# Fitting a minibinder to the helical face of a CARD domain

A proline stands near the start of a helix on the CARD domain-containing protein of Myripristis murdjan, its ring forming a small nonpolar knob. Along the same face lie serines, leucines and an acidic stretch. The binder designed for this site was a helical protein of 94 residues.

Target sequence: MPADERLRAVRTEFIERVSGPVLSSLLLQLRALNVINSREEETVKDVTPRPDKATKLIDMVINKGQEASSHMITILCELDEFLSAHLGLRDRR

Starting binder sequence: NRLSLRELLREFLRILREYKDSVREHKGDAEALERAEQQLEAFDRLLRRLARRAGDDGDDDDDAEYREKIRRLFRKARDFIRKLRRLIRRLLRQ

Computed backbone of the complex, before any changes:
Amino acid sequence: MPADERLRAVRTEFIERVSGPVLSSLLLQLRALNVINSREEETVKDVTPRPDKATKLIDMVINKGQEASSHMITILCELDEFLSAHLGLRDRR
Amino acid sequence: NRLSLRELLREFLRILREYKDSVREHKGDAEALERAEQQLEAFDRLLRRLARRAGDDGDDDDDAEYREKIRRLFRKARDFIRKLRRLIRRLLRQ
Repeated sequence: MPADERLRAVRTEFIERVSGPVLSSLLLQLRALNVINSREEETVKDVTPRPDKATKLIDMVINKGQEASSHMITILCELDEFLSAHLGLRDRR
Repeated sequence: NRLSLRELLREFLRILREYKDSVREHKGDAEALERAEQQLEAFDRLLRRLARRAGDDGDDDDDAEYREKIRRLFRKARDFIRKLRRLIRRLLRQ
């Protein structure tokens, strides 16, 4: 299953469950990899409340396609082992 | 434009402070604190990867003041992680 389709399948649970610090770290790492640019980072960084911020980030990454989505899955698996396992993102590769 | 290593480390420290506040709010919640401990070890692994990349790229950086600033930021981040680990373990004993 393509990585953007994998993210789409787990979108609702990700938004509901991701913590603020994990979300901030995802954003920083995607920026550091230049998956998102500084303008895109700014549109996500200040969004409140947390579920709206998570929504903005995951939708942005899904819409960027398979390669961007693959980076996000890899980073999330490293950052939050419990959430990524719950979402079914840690295996199948 | 790519983030410099200095900017990455400053943001990393800011995220660690946000994380510390979150950990304090989980006093009495052992499951949340155990998840927090796992996440802290993930931050520690990220910091070690950044340190390796800094060592690999250091041959193009002749500015001794810049190198010392980077070393101080890494020490600060490592010390912060150590303090957070002790905090989580202390809260888990309660």

All structures and binding effects described here were computed, and none was measured.

The binder's helix 1 ran past the target's P21, S24, S25 and L28, while its helix 2 lay along Q29 and the stretch from E78 to F82. Each round applied one or two edits to the parent sequence, meaning the best design up to that point, and was compared with it. All edited positions are the binder's.

## The acidic stretch and F82

Round 1 combined R35->P and Q38->M, and computed binding went down sharply. Both original residues, on helix 2, had rested against the target's F82, and the variant could not be placed reliably. Proline lacks the backbone NH that a helix needs and may have distorted it, though the methionine could also have contributed. Neither edit was kept.

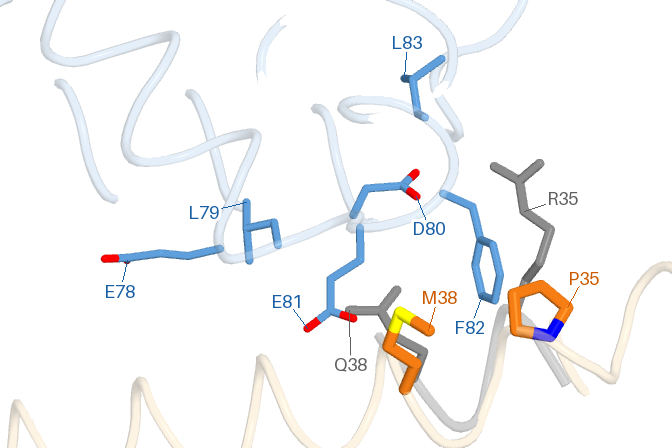
R35->P and Q38->M near the target's E78 to L83, with the variant laid onto the earlier pose, old side chains gray, new ones orange and target residues blue. Here and below, any dashes link polar atoms that lie close in one sampled model; the text follows the consensus of the predictions, so the two can differ.

In round 2, R35->K with Q39->W was predicted to impair binding severely, and the pair was dropped. R35 had touched the target's F82, while Q39 had lain against its V22 and hydrogen-bonded to D80. Again the binding arrangement was uncertain. Tryptophan may have been too bulky there, or lysine a poor substitute for arginine's flat tip against an aromatic ring.

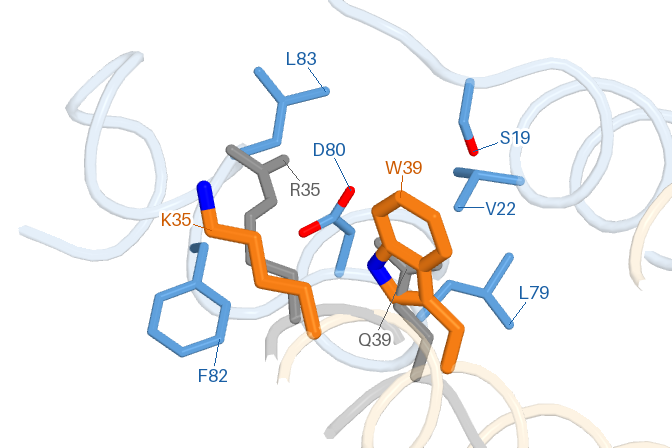
R35->K and Q39->W beside the target's V22, L79, D80 and F82.

## Around the proline

Round 3 tried Y19->F on helix 1. Computed binding rose greatly, and this became the parent sequence. Both rings sat against the target's P21, so the contacts alone did not explain the gain. Since only a hydroxyl was removed, a reasonable inference is that this polar group had been costly to bury beside the proline.

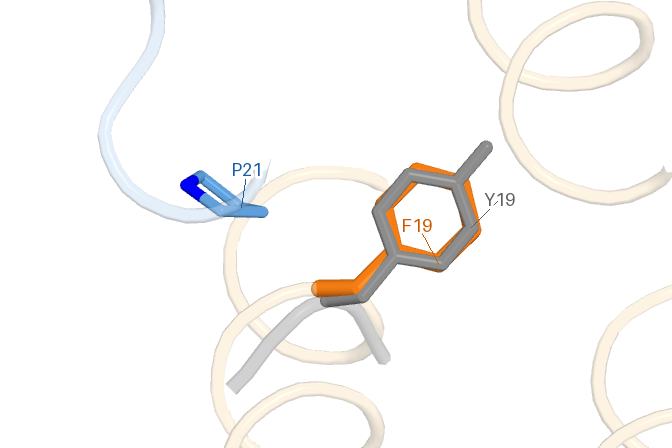
Y19->F next to the target's P21.

S22->R, one helical turn along, was predicted to impair binding heavily in round 4 and was discarded. Arginine touched the target's P21 as serine had, and the binder's I15 gained contact with that proline. Nothing there accounted for the drop, although a positive charge may have been unwelcome beside a nonpolar ring.

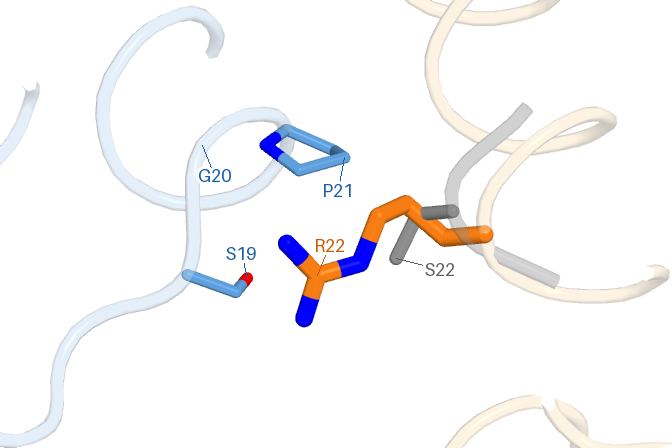
S22->R near the target's S19, G20 and P21.

## The middle of the face

Round 5 paired E11->Q with L46->F, which was predicted to improve binding, so both were carried forward. On helix 1, Q11 stayed against the target's L28 but gave up the glutamate's salt bridge to K45. On helix 2, F46 met the target's Q29 as leucine had. The binder's L8 also reached the target's A32, and its Q38 hydrogen-bonded to the backbone of E78. A neutral amide beside a leucine or a broader nonpolar surface could each have helped, but the two were not separated.

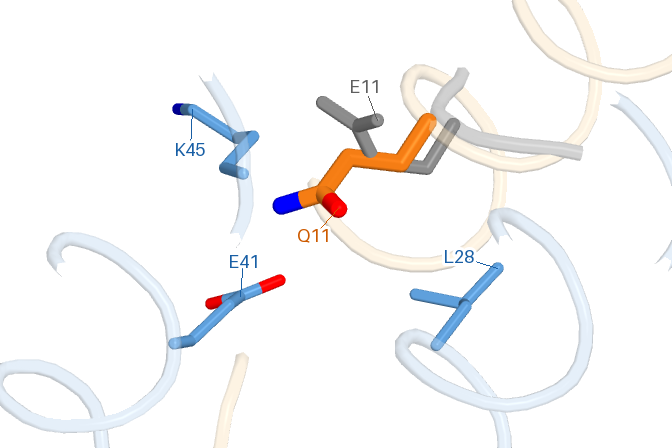
E11->Q among the target's L28, E41 and K45.

With R14->E and F43->I in round 6, computed binding went up, and both joined the parent sequence. Position 14 on helix 1 had no lasting target contact in either form. On helix 2, I43 kept the phenylalanine's contact with the target's L79 but not with S25. Meanwhile the binder's Q11, Q39 and F46 gained, respectively, a hydrogen bond to the target's K45 and contacts with D80 and A32. The smaller side chain may have let the helices settle closer, though the charge reversal could have mattered too.

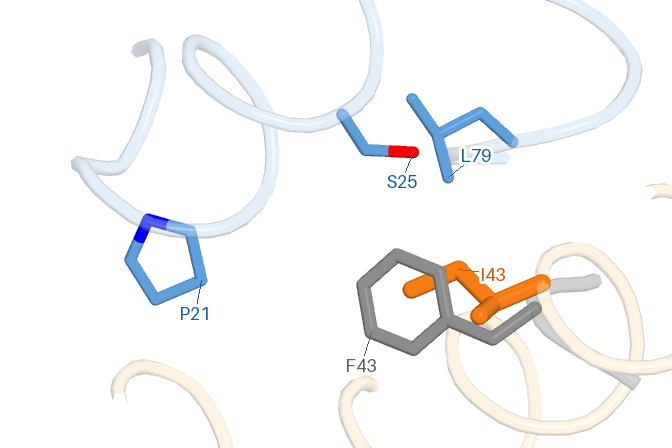
F43->I near the target's P21, S25 and L79.

## The helices and their margins

Round 7 brought S22->Y and L87->R, with no clear change in computed binding and no new parent sequence. Serine had only grazed the target's P21, whereas tyrosine covered it and S19. However, the binder's Q11 lost a hydrogen bond to the target's E41, and its F46 lost contact with L28 and A32. Position 87, on helix 3, stayed clear of the target.

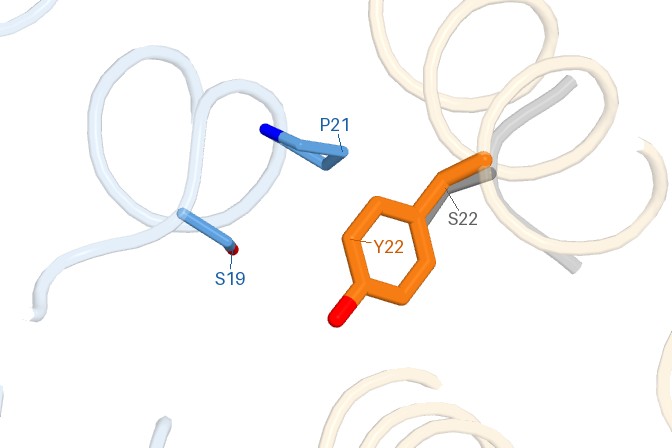
S22->Y beside the target's S19 and P21.

I15->V together with S22->Y left computed binding about level in round 8, and neither was retained. Valine, one carbon shorter, still met the target's S24 and S25 in the middle of helix 1 but no longer reached L28. Tyrosine again leaned on P21. Both effects may have been small, or they may have offset each other.

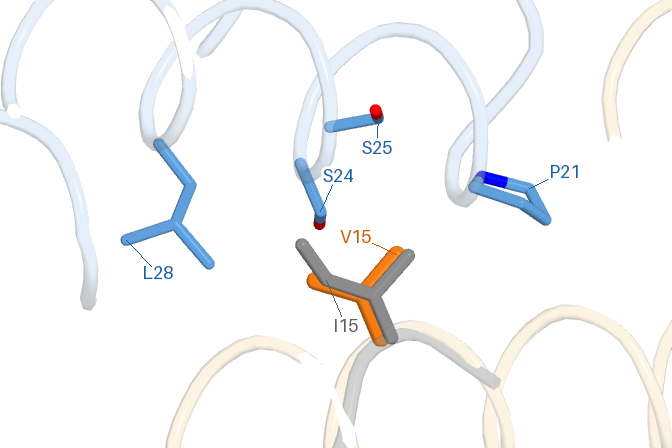
I15->V facing the target's P21, S24, S25 and L28.

Round 9 tested S22->Y alone, which was predicted neither to improve nor to impair binding and was left out. The ring reached the target's S19 and P21, while the binder's Q11 and F46 lost their hold on E41 and L28, respectively. Room for tyrosine suggested that bulk alone had not been arginine's problem here.

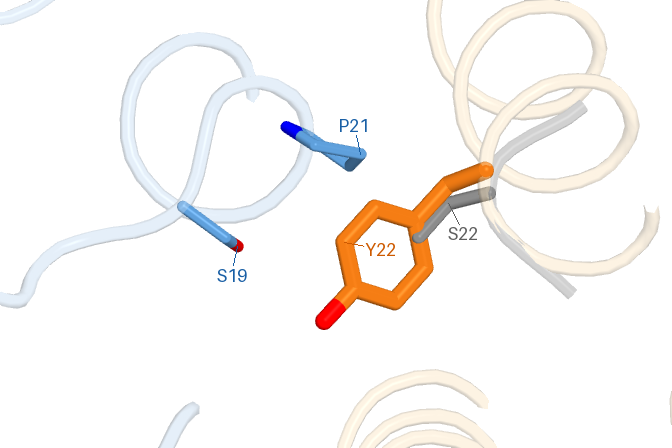
S22->Y on its own, with the target's S19 and P21.

Computed binding went down with K27->A and Q38->G in round 10, so the parent sequence stood. Loop position 27 had no stable target contact either way. Q38 had hydrogen-bonded to the backbone of the target's E78, L79 and E81, which glycine could not do. The binder's F12 reached the target's Q29, but its Q11 lost bonds to E41 and K45, and its F46 left L28. Glycine, which also tends to destabilize helices, was the likelier cause, though it was not tested alone.

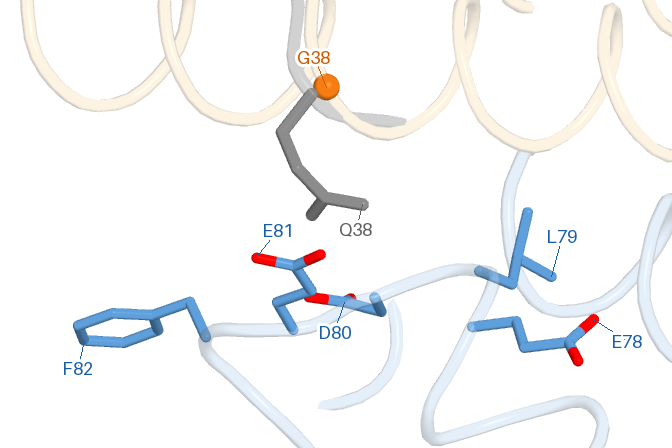
Q38->G opposite the target's E78 to F82.

Round 11 made the edit K83->R, and computed binding was essentially unchanged. Neither side chain engaged the target from this spot on helix 3, and the charge stayed positive, so little effect was to be expected. Lysine remained.

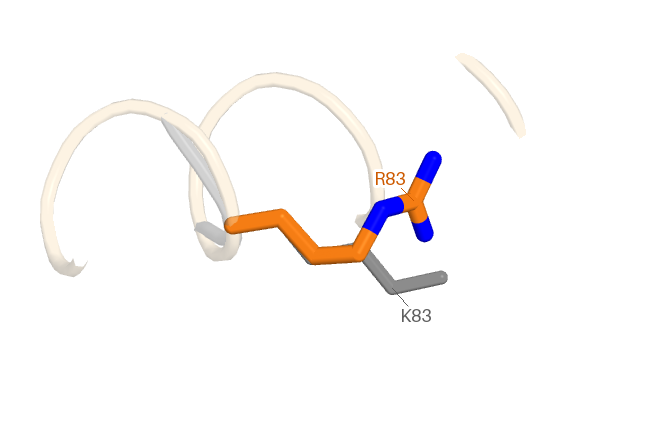
K83->R, with no target residue close enough to be drawn.

For F12->L plus S22->Y in round 12, computed binding held about steady, and the pair was not adopted. Leucine preserved the phenylalanine's contact between helix 1 and the target's L28, suggesting that an aromatic ring was not essential. Tyrosine once more covered the target's S19 and P21, while the binder's F46 slipped off L28 and A32.

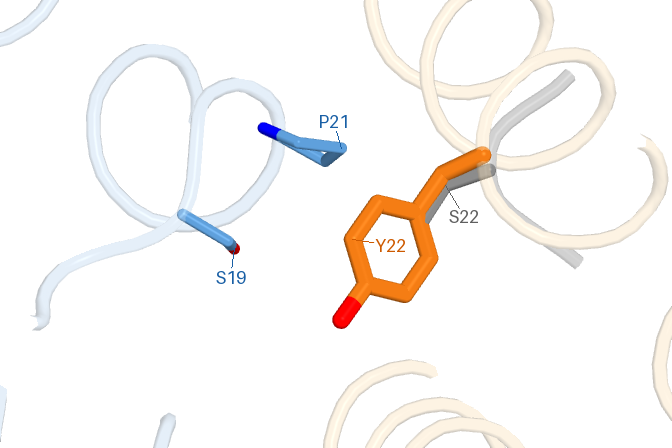
S22->Y against the target's S19 and P21.

The loop edits S4->E and D60->G of round 13 made little difference to computed binding and were not kept. Unlike serine, E4 engaged the target, forming a salt bridge to R31. But that arginine lost its hydrogen bond to the backbone of the binder's N1 and its contact with L3, so one attachment seemed to replace another. Position 60 stayed out of the interface.

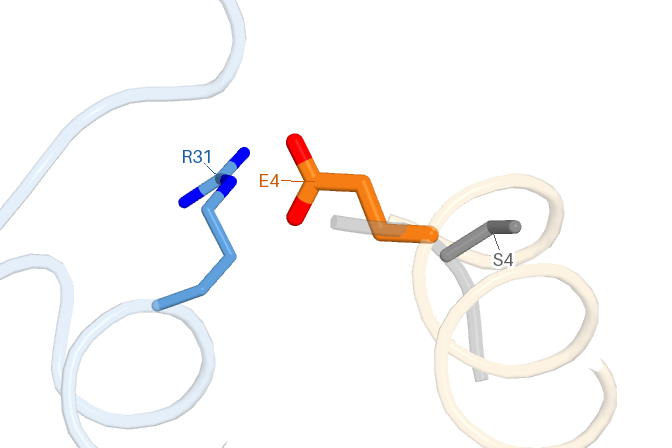
S4->E beside the target's R31.

## Along both contact helices

Round 14 introduced I15->H and R53->W, which were predicted to impair binding and were set aside. Histidine kept the target's S24 and S25 and added P21, but lost L28. On helix 2, R53 had brushed the target's A32, while tryptophan found no lasting partner. The binder's E18, Q39 and I43 also lost contact with the target's P21, D80 and L79, respectively. Valine had lost L28 without an evident penalty, so if histidine was responsible, its shape or polarity was the more plausible reason.

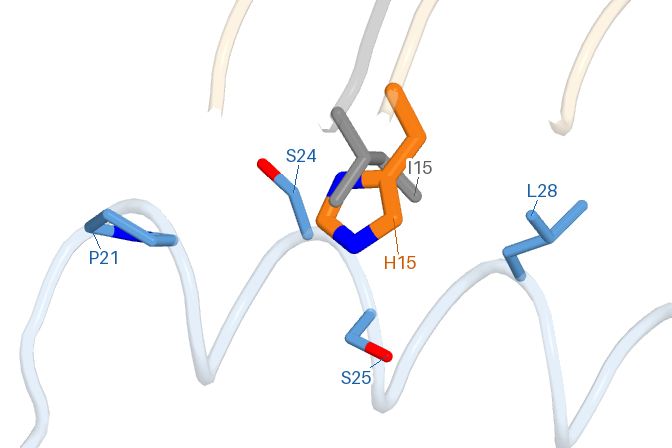
I15->H among the target's P21, S24, S25 and L28.

Computed binding fell steeply in round 15 with F19->M and A42->I, and both were dropped. Methionine still touched the target's P21, and isoleucine on helix 2 met E78 and L79 as alanine had. Elsewhere, the binder's Q11 and Q38 lost hydrogen bonds to the target's K45 and E78 backbone, respectively, and its E18 left P21. Isoleucine may have wedged the surfaces apart, or flexible methionine may have cradled the proline less well than a flat ring.

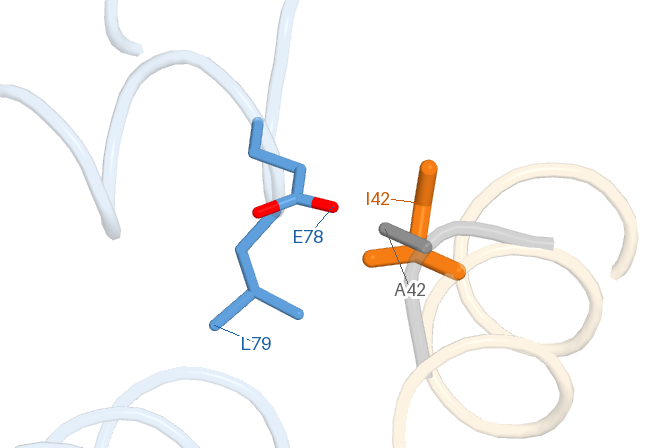
A42->I against the target's E78 and L79.

Q39->N and D63->S, in round 16, had no appreciable effect on computed binding, leaving the parent sequence as it was. The shorter amide kept the target's V22 and traded contact with D80 for a hydrogen bond to the L79 backbone. The binder's Q38 picked up the target's D80 and F82, its S22 met P21, and its F46 lost L28. Loop position 63 remained uninvolved. Either amide appeared to suit position 39.

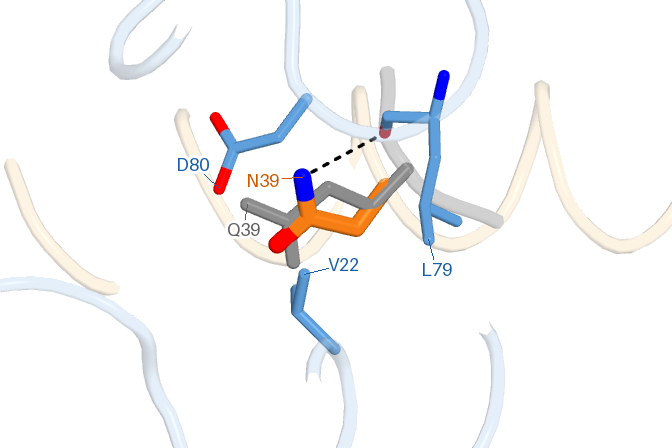
Q39->N near the target's V22, L79 and D80.

Round 17 joined E18->R to Q39->E, and the pair was predicted to impair binding drastically, so it was discarded. E18 on helix 1 had touched the target's P21 and hydrogen-bonded to S24, while Q39 had lain against V22 and D80. The variant had no dependable placement. Glutamate could have been repelled by D80, and arginine could have disrupted the bond to S24, but neither was examined alone.

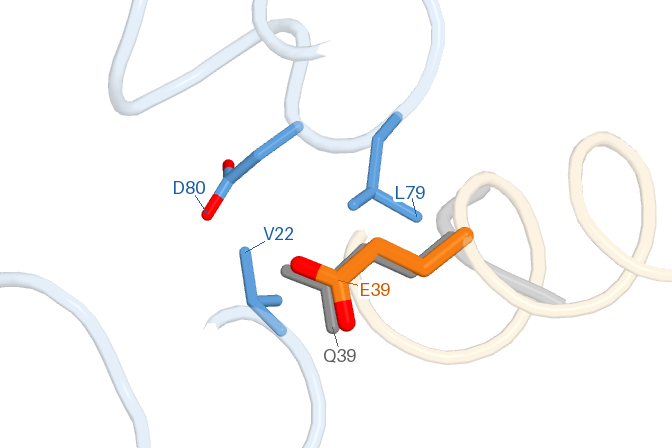
Q39->E near the target's V22, L79 and D80, with the variant laid onto the earlier pose.

In round 18, F12->Y left computed binding much the same and was not adopted. Tyrosine kept the target's L28 and also touched and hydrogen-bonded to S25 and Q29. However, the binder's L8 lost the target's L28 and A32, and its Q11 lost the bond to E41. The hydroxyl found partners, but apparently at its neighbours' expense.

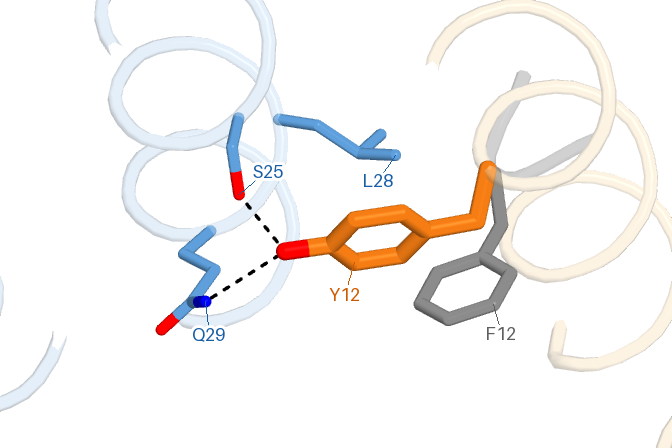
F12->Y beside the target's S25, L28 and Q29.

## The whole interface

The best design overall came from round 6 and carried Y19->F, E11->Q, L46->F, R14->E and F43->I. Its computed binding was far above that of the start, and its interface was modelled with confidence.

Final binder sequence: NRLSLRELLRQFLEILREFKDSVREHKGDAEALERAEQQLEAIDRFLRRLARRAGDDGDDDDDAEYREKIRRLFRKARDFIRKLRRLIRRLLRQ

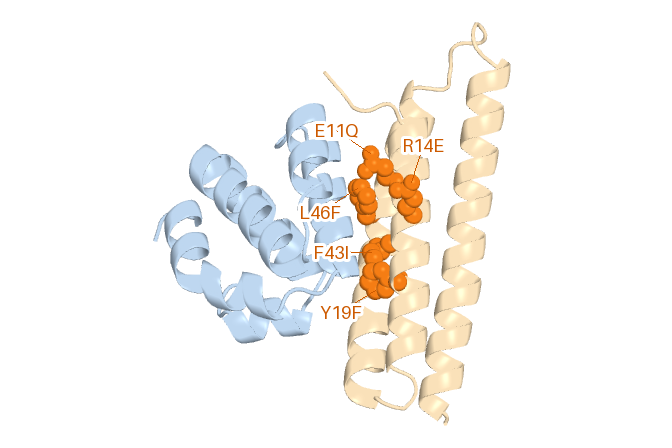
The whole final complex, with the target pale blue, the binder pale orange and side chains that differ from the start as orange spheres.

The predictions favored nonpolar cover for the target's P21 and L28. The clearest evidence was for phenylalanine over tyrosine at binder position 19, against the proline. The binder's L8, F12, I15 and F46 surrounded L28, with leucine or tyrosine tolerated at 12 and valine at 15. Its small A42 and aliphatic I43 lay against the target's L79. The preferences for Q11, E14, I43 and F46 came only from paired edits.

Around that core, the modelled interface used neutral amides at binder positions 11, 38 and 39, facing the target's E41 and K45, its E78 to E81 backbone, and its V22 and D80, respectively. The binder's E18 bonded to the target's S24, its R35 lay on F82, and its R45 and R49 formed salt bridges with E78.

The predictions most directly disfavored arginine at binder position 22. From paired edits, they also cautioned against proline or lysine at 35, glycine or methionine at 38, tryptophan or glutamate at 39, histidine at 15, arginine at 18, methionine at 19 and isoleucine at 42. Extra contacts from positions 4, 12 and 22 brought no predicted gain and often displaced existing ones, so the favored design kept the proline and leucines covered while preserving the hydrogen bonds around them.